How does an antibody grip a surface crowded with carboxylates, which give up their water reluctantly, and offering only scattered nonpolar groups? That is the problem posed by this site, a patch of strands and loops on a cupin domain-containing protein from a Spirochaetaceae bacterium.

Target sequence: MKSNEIPSFFTVHDLHSETLENGVQRGIFNAPGFQFLEYRFAPGAIFPVHSHEANEQMGLVLEGSIEMTIGDESRELSPGDYYYIPRGVPHGVKTLDKPVRVLDLFSPPREDLKR

Starting antibody Fv: VH: QVQLQQPGAELVKPGASVKLSCKASGYNVAHYNMNWVKQRPGQGLEWIGNVWRAVGRINYNEKFKNKATLTVDTSSSTAYMQLSSLTSDDSAFYYCVRLGRTDKAYWGQGTLVTVSA VL: EIVMTQAAPSVPVTPGESVSISCRSSKSLVTKKGTIYLNWFLQRPGQSPQLLIYRVSNRASGVPDRFSGSGSETAFTLRTSRVEAEDVGVYYCMQNYELPRTFGSGTKLELK

Predicted structure:
């Protein structure tokens, strides 16, 4: 059961990398209590408003800039900026004029992304 | 259909307190900022403060920090503002407003508070 | 706190005219990334305010295209073309750049 081995040292996209319908790339890391996703966005991408009833989410901008909307709060975030999204709160992302890399943390892990 | 419902009027005596209610329907009241705005008759609008219950955040305009107390009860989907130590200067319309940095704002009908001896 | 100034307390109009309403802020409302947090509201007689324009120039849903907004940094304009009777009321600008949120003093659009 190789999926039970959790690497101590890794690059997320080397473990798992997939391309979504809109061309967004998503790397996935699963642990028992939390899940990391590393997203790569093209400039001008829109991640529509959605929510996660079962999961808290935290994130970090690694490269580029985004406009993050959480509930009815909105902020322009740059590399090194964090965000936190409580369970069920609607949120959406727009990228601006540069490619974007974002790290998202979910706890507990999203069931639809355990792979 | 987002709606915010407020009582139309409150008549209160100087020195008393009043607790104004704002019943939210059509959305989860905890997920968005609930703001309160004062408008004296024939006058402009003053922002009192807001509550974002989902993150436990409350902000007050310094002018109202010792006058108003804001709460949100998620079980009844109702926001409240308590005004204390009422004087004639507190006679005004008070609105609850779902308001933020997005393309939408939703106003209650307002409650007219009249402070009269 | 950011002071919002609407110099004209009222503007008399005839239906069918175009009109502009001005608003100034005591501080730039532009973020590092160029977003400008300035809204316009209309309060019709006996009603609550309603959102007309958000982020300077974007019409809220259901707002007629005769309303437009423009401006930069500290100076903002709401324009309405071909004024109609239902456009009568008080127009407020509001900054949503920092706390506390602040409104302009209002400009009343009234029929001659």
């Amino acid at each position: 059961m190789k999926s039970n081995e959790i690497p101590s040292f890794f690059t997320v996209h080397d473990l798992h990398s997939e391309t979504l319908e809109n061309g967004v790339q998503r790397g996935i890391f699963n642990a028992p209590g939390f899940q990391f996703l590393e997203y790569r966005f093209a400039p001008g991408a829109i991640f529509p408003v959605h929510s996660h009833e079962a999961n808290e989410q935290m994130g970090l901008v690694l490269e580029g800039s985004i406009e993050m909307t959480i509930g009815d709060e909105s902020r322009e975030l740059s590399p090194g900026d964090y965000y936190y999204i409580p369970r069920g709160v609607p949120h959406g992302v727009k990228t601006l004029d540069k490619p974007v890399r974002v790290l998202d943390l979910f706890s507990p892990p999203r069931e639809d992304l355990k792979r | 259909q987002v709606q915010l419902q407020q009582p139309g009027a409150e008549l209160v005596k100087p020195g008393a307190s009043v607790k104004l209610s704002c019943k939210a329907s059509g959305y989860n009241v905890a997920h968005y900022n609930m703001n309160w705005v004062k408008q004296r008759p024939g006058q402009g609008l003053e922002w009192i403060g807001n509550v974002w219950r989902a993150v436990g955040r409350i902000n007050y305009n310094e002018k109202f920090k010792n006058k108003a107390t804001l709460t949100v009860d998620t079980s009844s989907s109702t926001a409240y503002m308590q005004l204390s130590s009422l004087t004639s200067d507190d006679s005004a319309f008070y609105y609850c407003v779902r308001l933020g940095r997005t393309d939408k704002a939703y106003w209650g009908q307002g409650t007219l508070v009249t402070v009269s001896a | 706190e950011i002071v919002m100034t609407q110099a004209a307390p009222s503007v008399p109009v005839t239906p069918g005219e175009s009109v502009s309403i001005s608003c100034r802020s005591s501080k730039s409302l532009v973020t590092k990334k160029g977003t400008i947090y300035l809204n316009w509201f209309l309060q019709r007689p006996g009603q609550s305010p309603q959102l007309l324009i958000y982020r300077v120039s974007n019409r809220a849903s259901g707002v007629p295209d005769r309303f437009s907004g423009s401006g930069s940094e500290t100076a903002f304009t709401l324009r309405t073309s071909r004024v109609e009777a239902e456009d009568v009321g008080v127009y407020y600008c509001m900054q949503n750049y920092e706390l506390p949120r602040t409104f302009g003093s209002g400009t009343k659009l009234e029929l001659k």

Every structure here, and every gain, loss or tie, is estimated by computation rather than measured. Numbering runs sequentially along each chain. Antibody residues are marked VH or VL, and unmarked residues belong to the target. The starting design is the first running best.

What happens with tyrosine in place of VH His31 and threonine in place of VH Val55? The modelled interface holds level, and neither mutation is kept. In CDR-H1, tyrosine still lies against Gly88, Val89 and Pro90, but trades a hydrogen bond to the Gly88 backbone for one to Glu53. In CDR-H2, the more polar threonine only grazes Pro86, where valine rested.

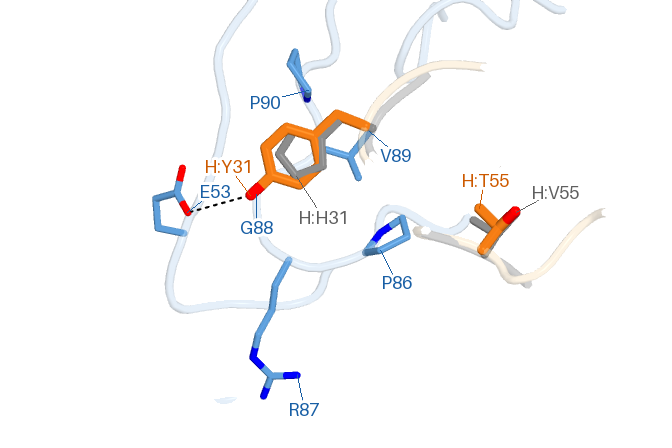
Tyrosine in place of VH His31 and threonine in place of VH Val55, near Glu53 and Pro86 to Pro90, with old side chains gray, new ones orange and target residues blue. Only one of the repeated predictions is pictured each time, with dashes for its possible hydrogen bonds; the text goes by what most predictions agree on, which may be fewer bonds.

How does CDR-H3 respond to asparagine in place of VH Arg101 and methionine in place of VH Thr102? The pair is expected to enhance affinity and enters the running best. Asparagine preserves the hydrogen bonds to the Asp72 and Ser74 backbones, meets Glu73 and removes a positive charge near Arg75. Methionine extends beyond threonine's Asp72 contact to Thr69, Glu73 and Ser74. Salt bridges also appear from VH Arg57 to Glu73, VL Lys33 to Asp81 and VL Arg55 to Glu67. Less repulsion and broader packing may both help, but neither mutation can be credited alone.

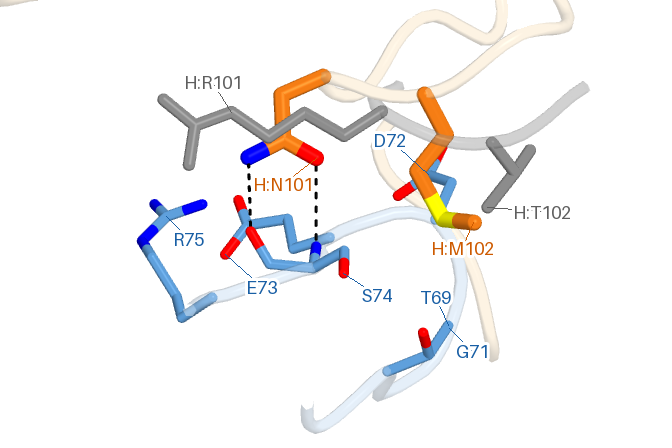
Asparagine in place of VH Arg101 and methionine in place of VH Thr102, with Thr69 and Gly71 to Arg75.

What follows from arginine in place of VH Gly100 together with tyrosine in place of VH Met102? The modelled interface deteriorates sharply, so both are dropped. Arginine forms a salt bridge with Asp72, which glycine only brushed, and tyrosine keeps methionine's contacts while hydrogen-bonding to the Gly71 backbone. However, VH Asn33 loses its hydrogen bonds to Asp72. The added bulk may disturb the fit around that aspartate.

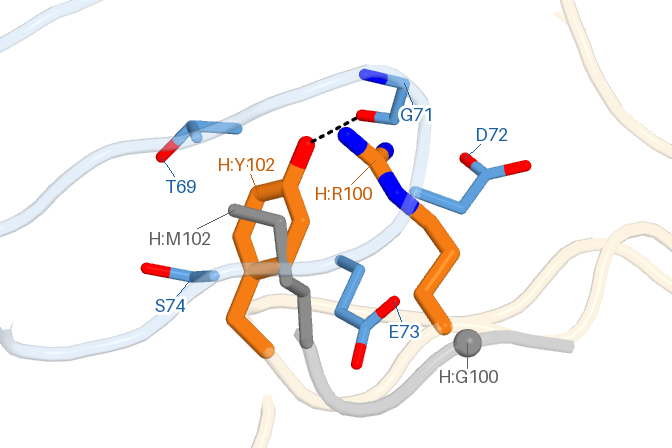
Arginine in place of VH Gly100 and tyrosine in place of VH Met102, with Thr69 and Gly71 to Ser74.

What does phenylalanine in place of VH Trp52 do? The modelled interface improves, and the mutation is carried forward. The smaller CDR-H2 ring stays against Glu73 but leaves Ile70, while VH Asn33 settles against Glu73 and VH Met102 moves off it. These contacts do not clearly explain the gain.

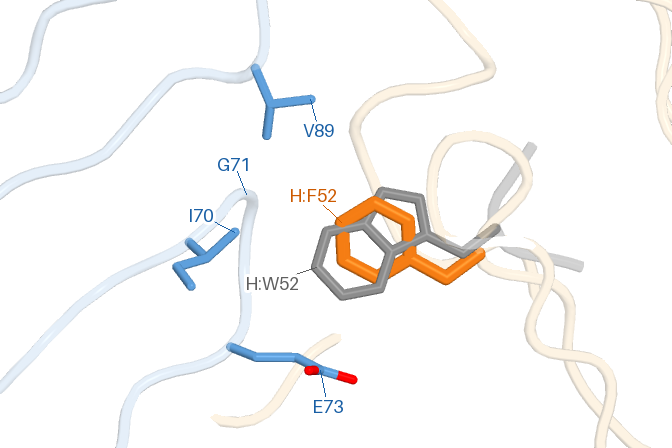
Phenylalanine in place of VH Trp52, near Ile70, Glu73 and Val89.

Does leucine in place of VH Met102 matter? Predicted affinity is essentially unchanged, and methionine stays. The shorter, branched leucine retains Asp72 but gives up Thr69 and Ser74, while VH Phe52 gains Ile70. Methionine's extra reach seems dispensable, or is compensated.

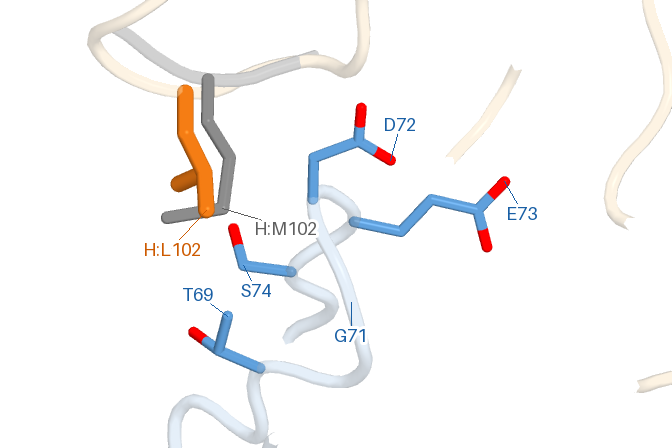
Leucine in place of VH Met102, with Thr69 and Gly71 to Ser74.

How does the design fare with aspartate in place of VH Tyr32? This mutation is expected to reduce affinity greatly and is discarded. The CDR-H1 tyrosine lay against Gly71 and Asp72, whereas the variant cannot be placed reliably on the target. Losing the ring and bringing negative charge toward Asp72 are both plausible causes.

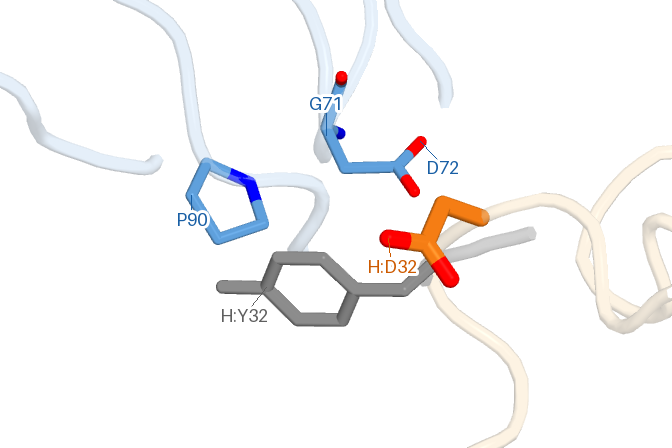
Aspartate in place of VH Tyr32, near Gly71, Asp72 and Pro90.

What comes of histidine in place of VH Asn101? The modelled interface deteriorates markedly, and asparagine remains. Histidine touches Thr69 and hydrogen-bonds to Ser74, but the backbone bond to Asp72 disappears, as does the one that VH Gly100 makes in the running best. The ring probably disrupts the loop's main-chain pairing with the target.

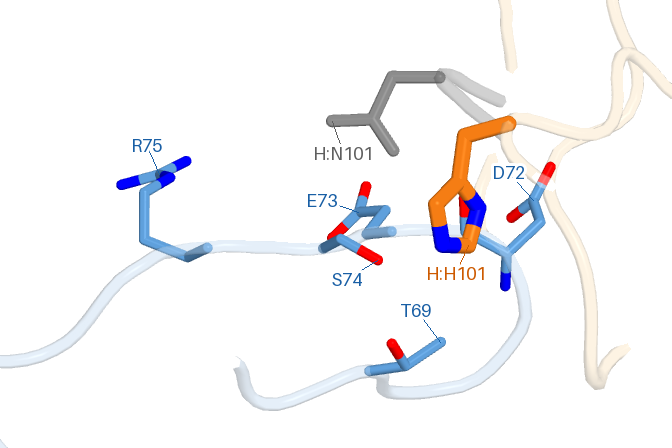
Histidine in place of VH Asn101, with Thr69 and Asp72 to Arg75.

And with tyrosine in place of VH Asn101? A large fall in affinity is predicted, leaving the running best as it is. Tyrosine reaches Val49, Thr69 and Asp72, but asparagine's hydrogen bonds are lost, along with the bond from VH Gly100 to Asp72. New CDR-L1 bonds to Glu76 do not compensate. Since arginine supported the backbone pairing, ring shape seems a likelier obstacle than size alone.

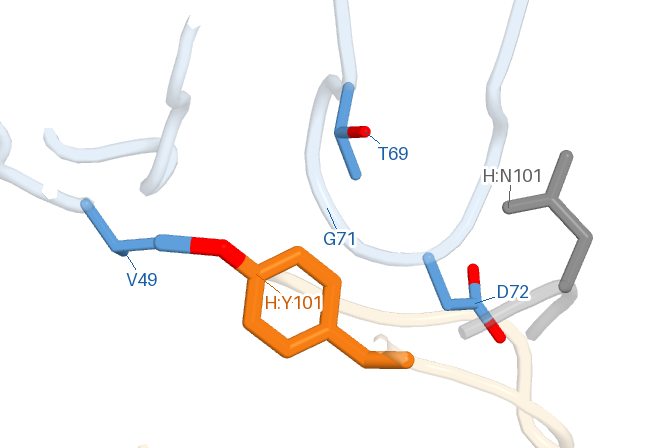
Tyrosine in place of VH Asn101, near Val49, Thr69 and Asp72, with the old binder laid onto the new pose.

What is the effect of serine in place of VL Arg55? The modelled interface neither improves nor deteriorates appreciably, so arginine stays. The CDR-L2 salt bridge to Glu67 vanishes, and serine finds no lasting partner. That ion pair may contribute little, as is common when water competes for both charges.

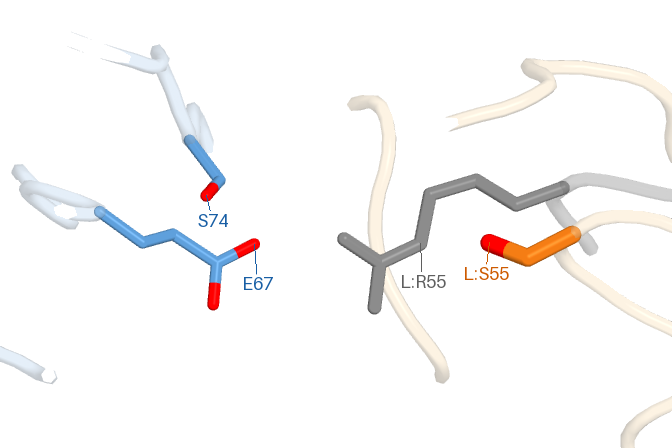
Serine in place of VL Arg55, with Glu67 and Ser74.

Does asparagine in place of VH His31 change anything? Expected affinity stays about level, and the mutation is not adopted. Like histidine, asparagine hydrogen-bonds to the Gly88 backbone and rests against Val89 and Pro90, suggesting that a ring is optional here.

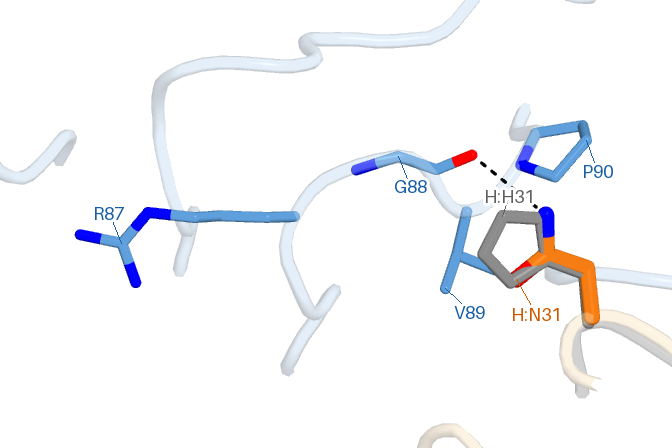
Asparagine in place of VH His31, with Arg87 to Pro90.

How does lysine in place of VH Gly100 fare? It is expected to reduce affinity severely, and glycine is retained. Despite the acidic surroundings, lysine makes no persistent target contact, and the backbone bonds to Asp72 from both VH positions 100 and 101 are lost. The loop may need glycine's small size or conformational freedom.

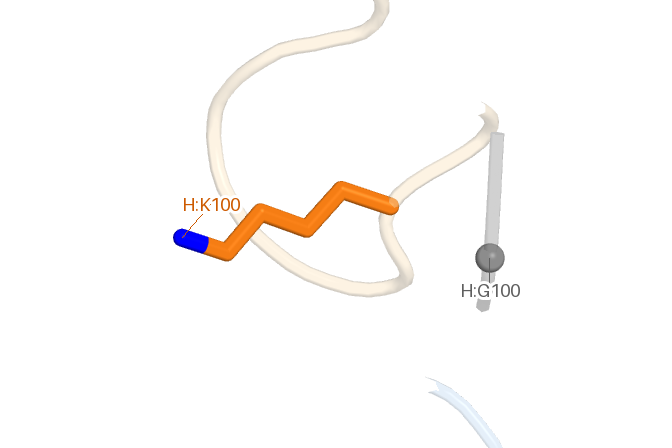
Lysine in place of VH Gly100, with the old binder laid onto the new pose and no target residue close enough to draw.

What about phenylalanine in place of VH Gly100? The modelled interface deteriorates steeply, so the running best stands. The antibody sits differently, the ring only skims Asp72, and VH Asn101 loses its hydrogen bonds to Asp72 and Ser74. With charged and nonpolar replacements faring alike, lack of room is a reasonable inference.

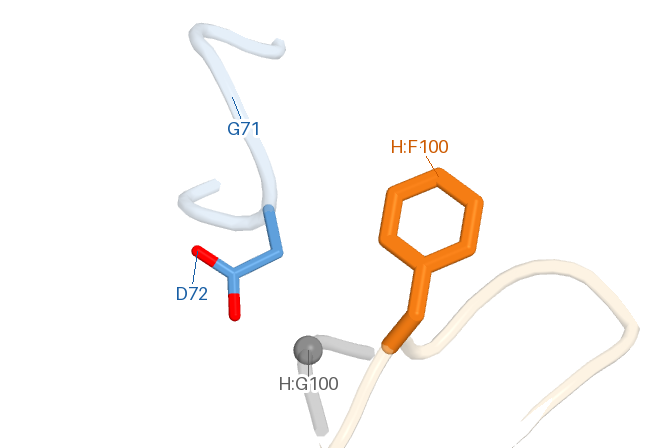
Phenylalanine in place of VH Gly100, near Gly71 and Asp72, with the old binder laid onto the new pose.

What results from threonine in place of VH Tyr32 and aspartate in place of VH Phe52? Predicted affinity drops heavily, and neither is kept. The rings that covered Gly71, Asp72 and Glu73 are gone, and no dependable binding arrangement emerges. Aspartate might also repel Glu73, but this trial cannot divide the blame.

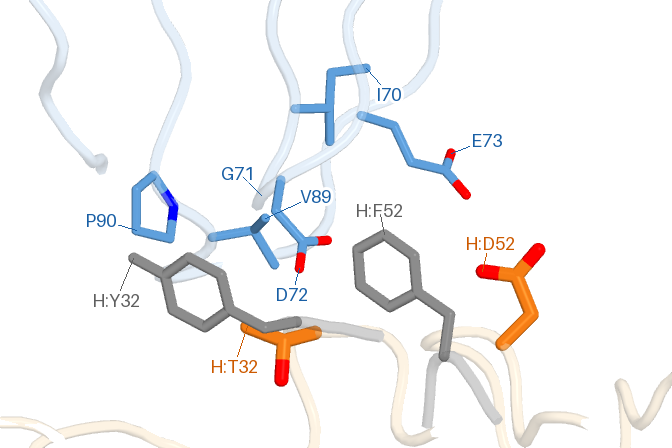
Threonine in place of VH Tyr32 and aspartate in place of VH Phe52, near Ile70 to Glu73, with the variant laid onto the earlier design's pose.

Where does phenylalanine in place of VH Val55 lead? The modelled interface improves, giving a new running best. Valine reached only Pro86, whereas the ring spans Ile70, Tyr84 and Pro86. Covering this nonpolar patch probably outweighs the contact lost between VH Asn33 and Glu73.

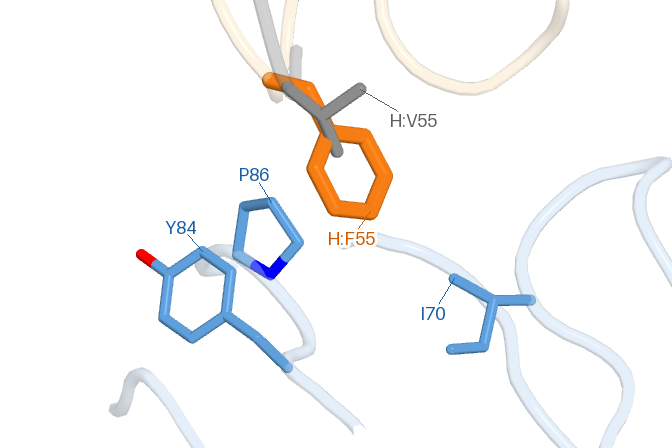
Phenylalanine in place of VH Val55, with Ile70, Tyr84 and Pro86.

What does tryptophan in place of VL Tyr37 bring? No clear change in affinity is expected, and tyrosine stays. In CDR-L1, tyrosine just brushes Ser74 and Arg75, while the larger indole lies against Arg75, apparently for little net benefit.

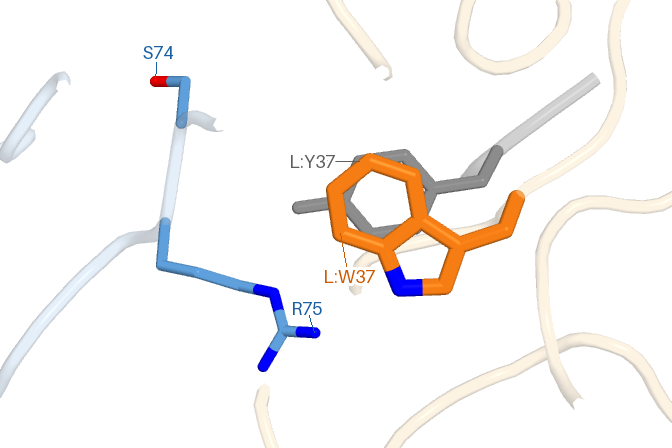
Tryptophan in place of VL Tyr37, with Ser74 and Arg75.

The best design overall carries VH Phe52, VH Phe55, VH Asn101 and VH Met102. Its interface is modelled with confidence and is greatly improved over the start.

Final sequence: VH: QVQLQQPGAELVKPGASVKLSCKASGYNVAHYNMNWVKQRPGQGLEWIGNVFRAFGRINYNEKFKNKATLTVDTSSSTAYMQLSSLTSDDSAFYYCVRLGNMDKAYWGQGTLVTVSA VL: EIVMTQAAPSVPVTPGESVSISCRSSKSLVTKKGTIYLNWFLQRPGQSPQLLIYRVSNRASGVPDRFSGSGSETAFTLRTSRVEAEDVGVYYCMQNYELPRTFGSGTKLELK

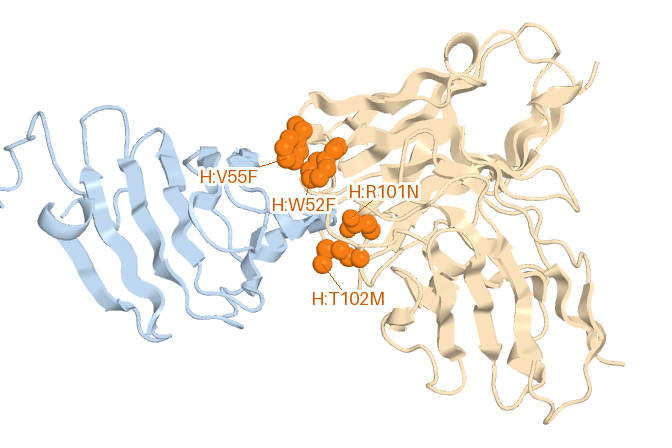
The whole final complex, with the target pale blue, the binder pale orange and side chains that differ from the start as orange spheres.

For this target, the predictions favor an interface centered on Asp72, held by hydrogen bonds from VH Asn33 and the backbones of VH Gly100 and VH Asn101. They favor tyrosine at VH 32 against Gly71 and Asp72, phenylalanine at VH 52 against Glu73, and phenylalanine at VH 55 over Ile70, Tyr84 and Pro86. Methionine or leucine serves at VH 102, while VH 31, VL 37 and VL 55 tolerate the changes tried. They disfavor bulky side chains at VH 100, rings at VH 101 and aspartate at VH 32. Acidic as the site is, preserving the backbone pairing appears to matter more than adding positive charge.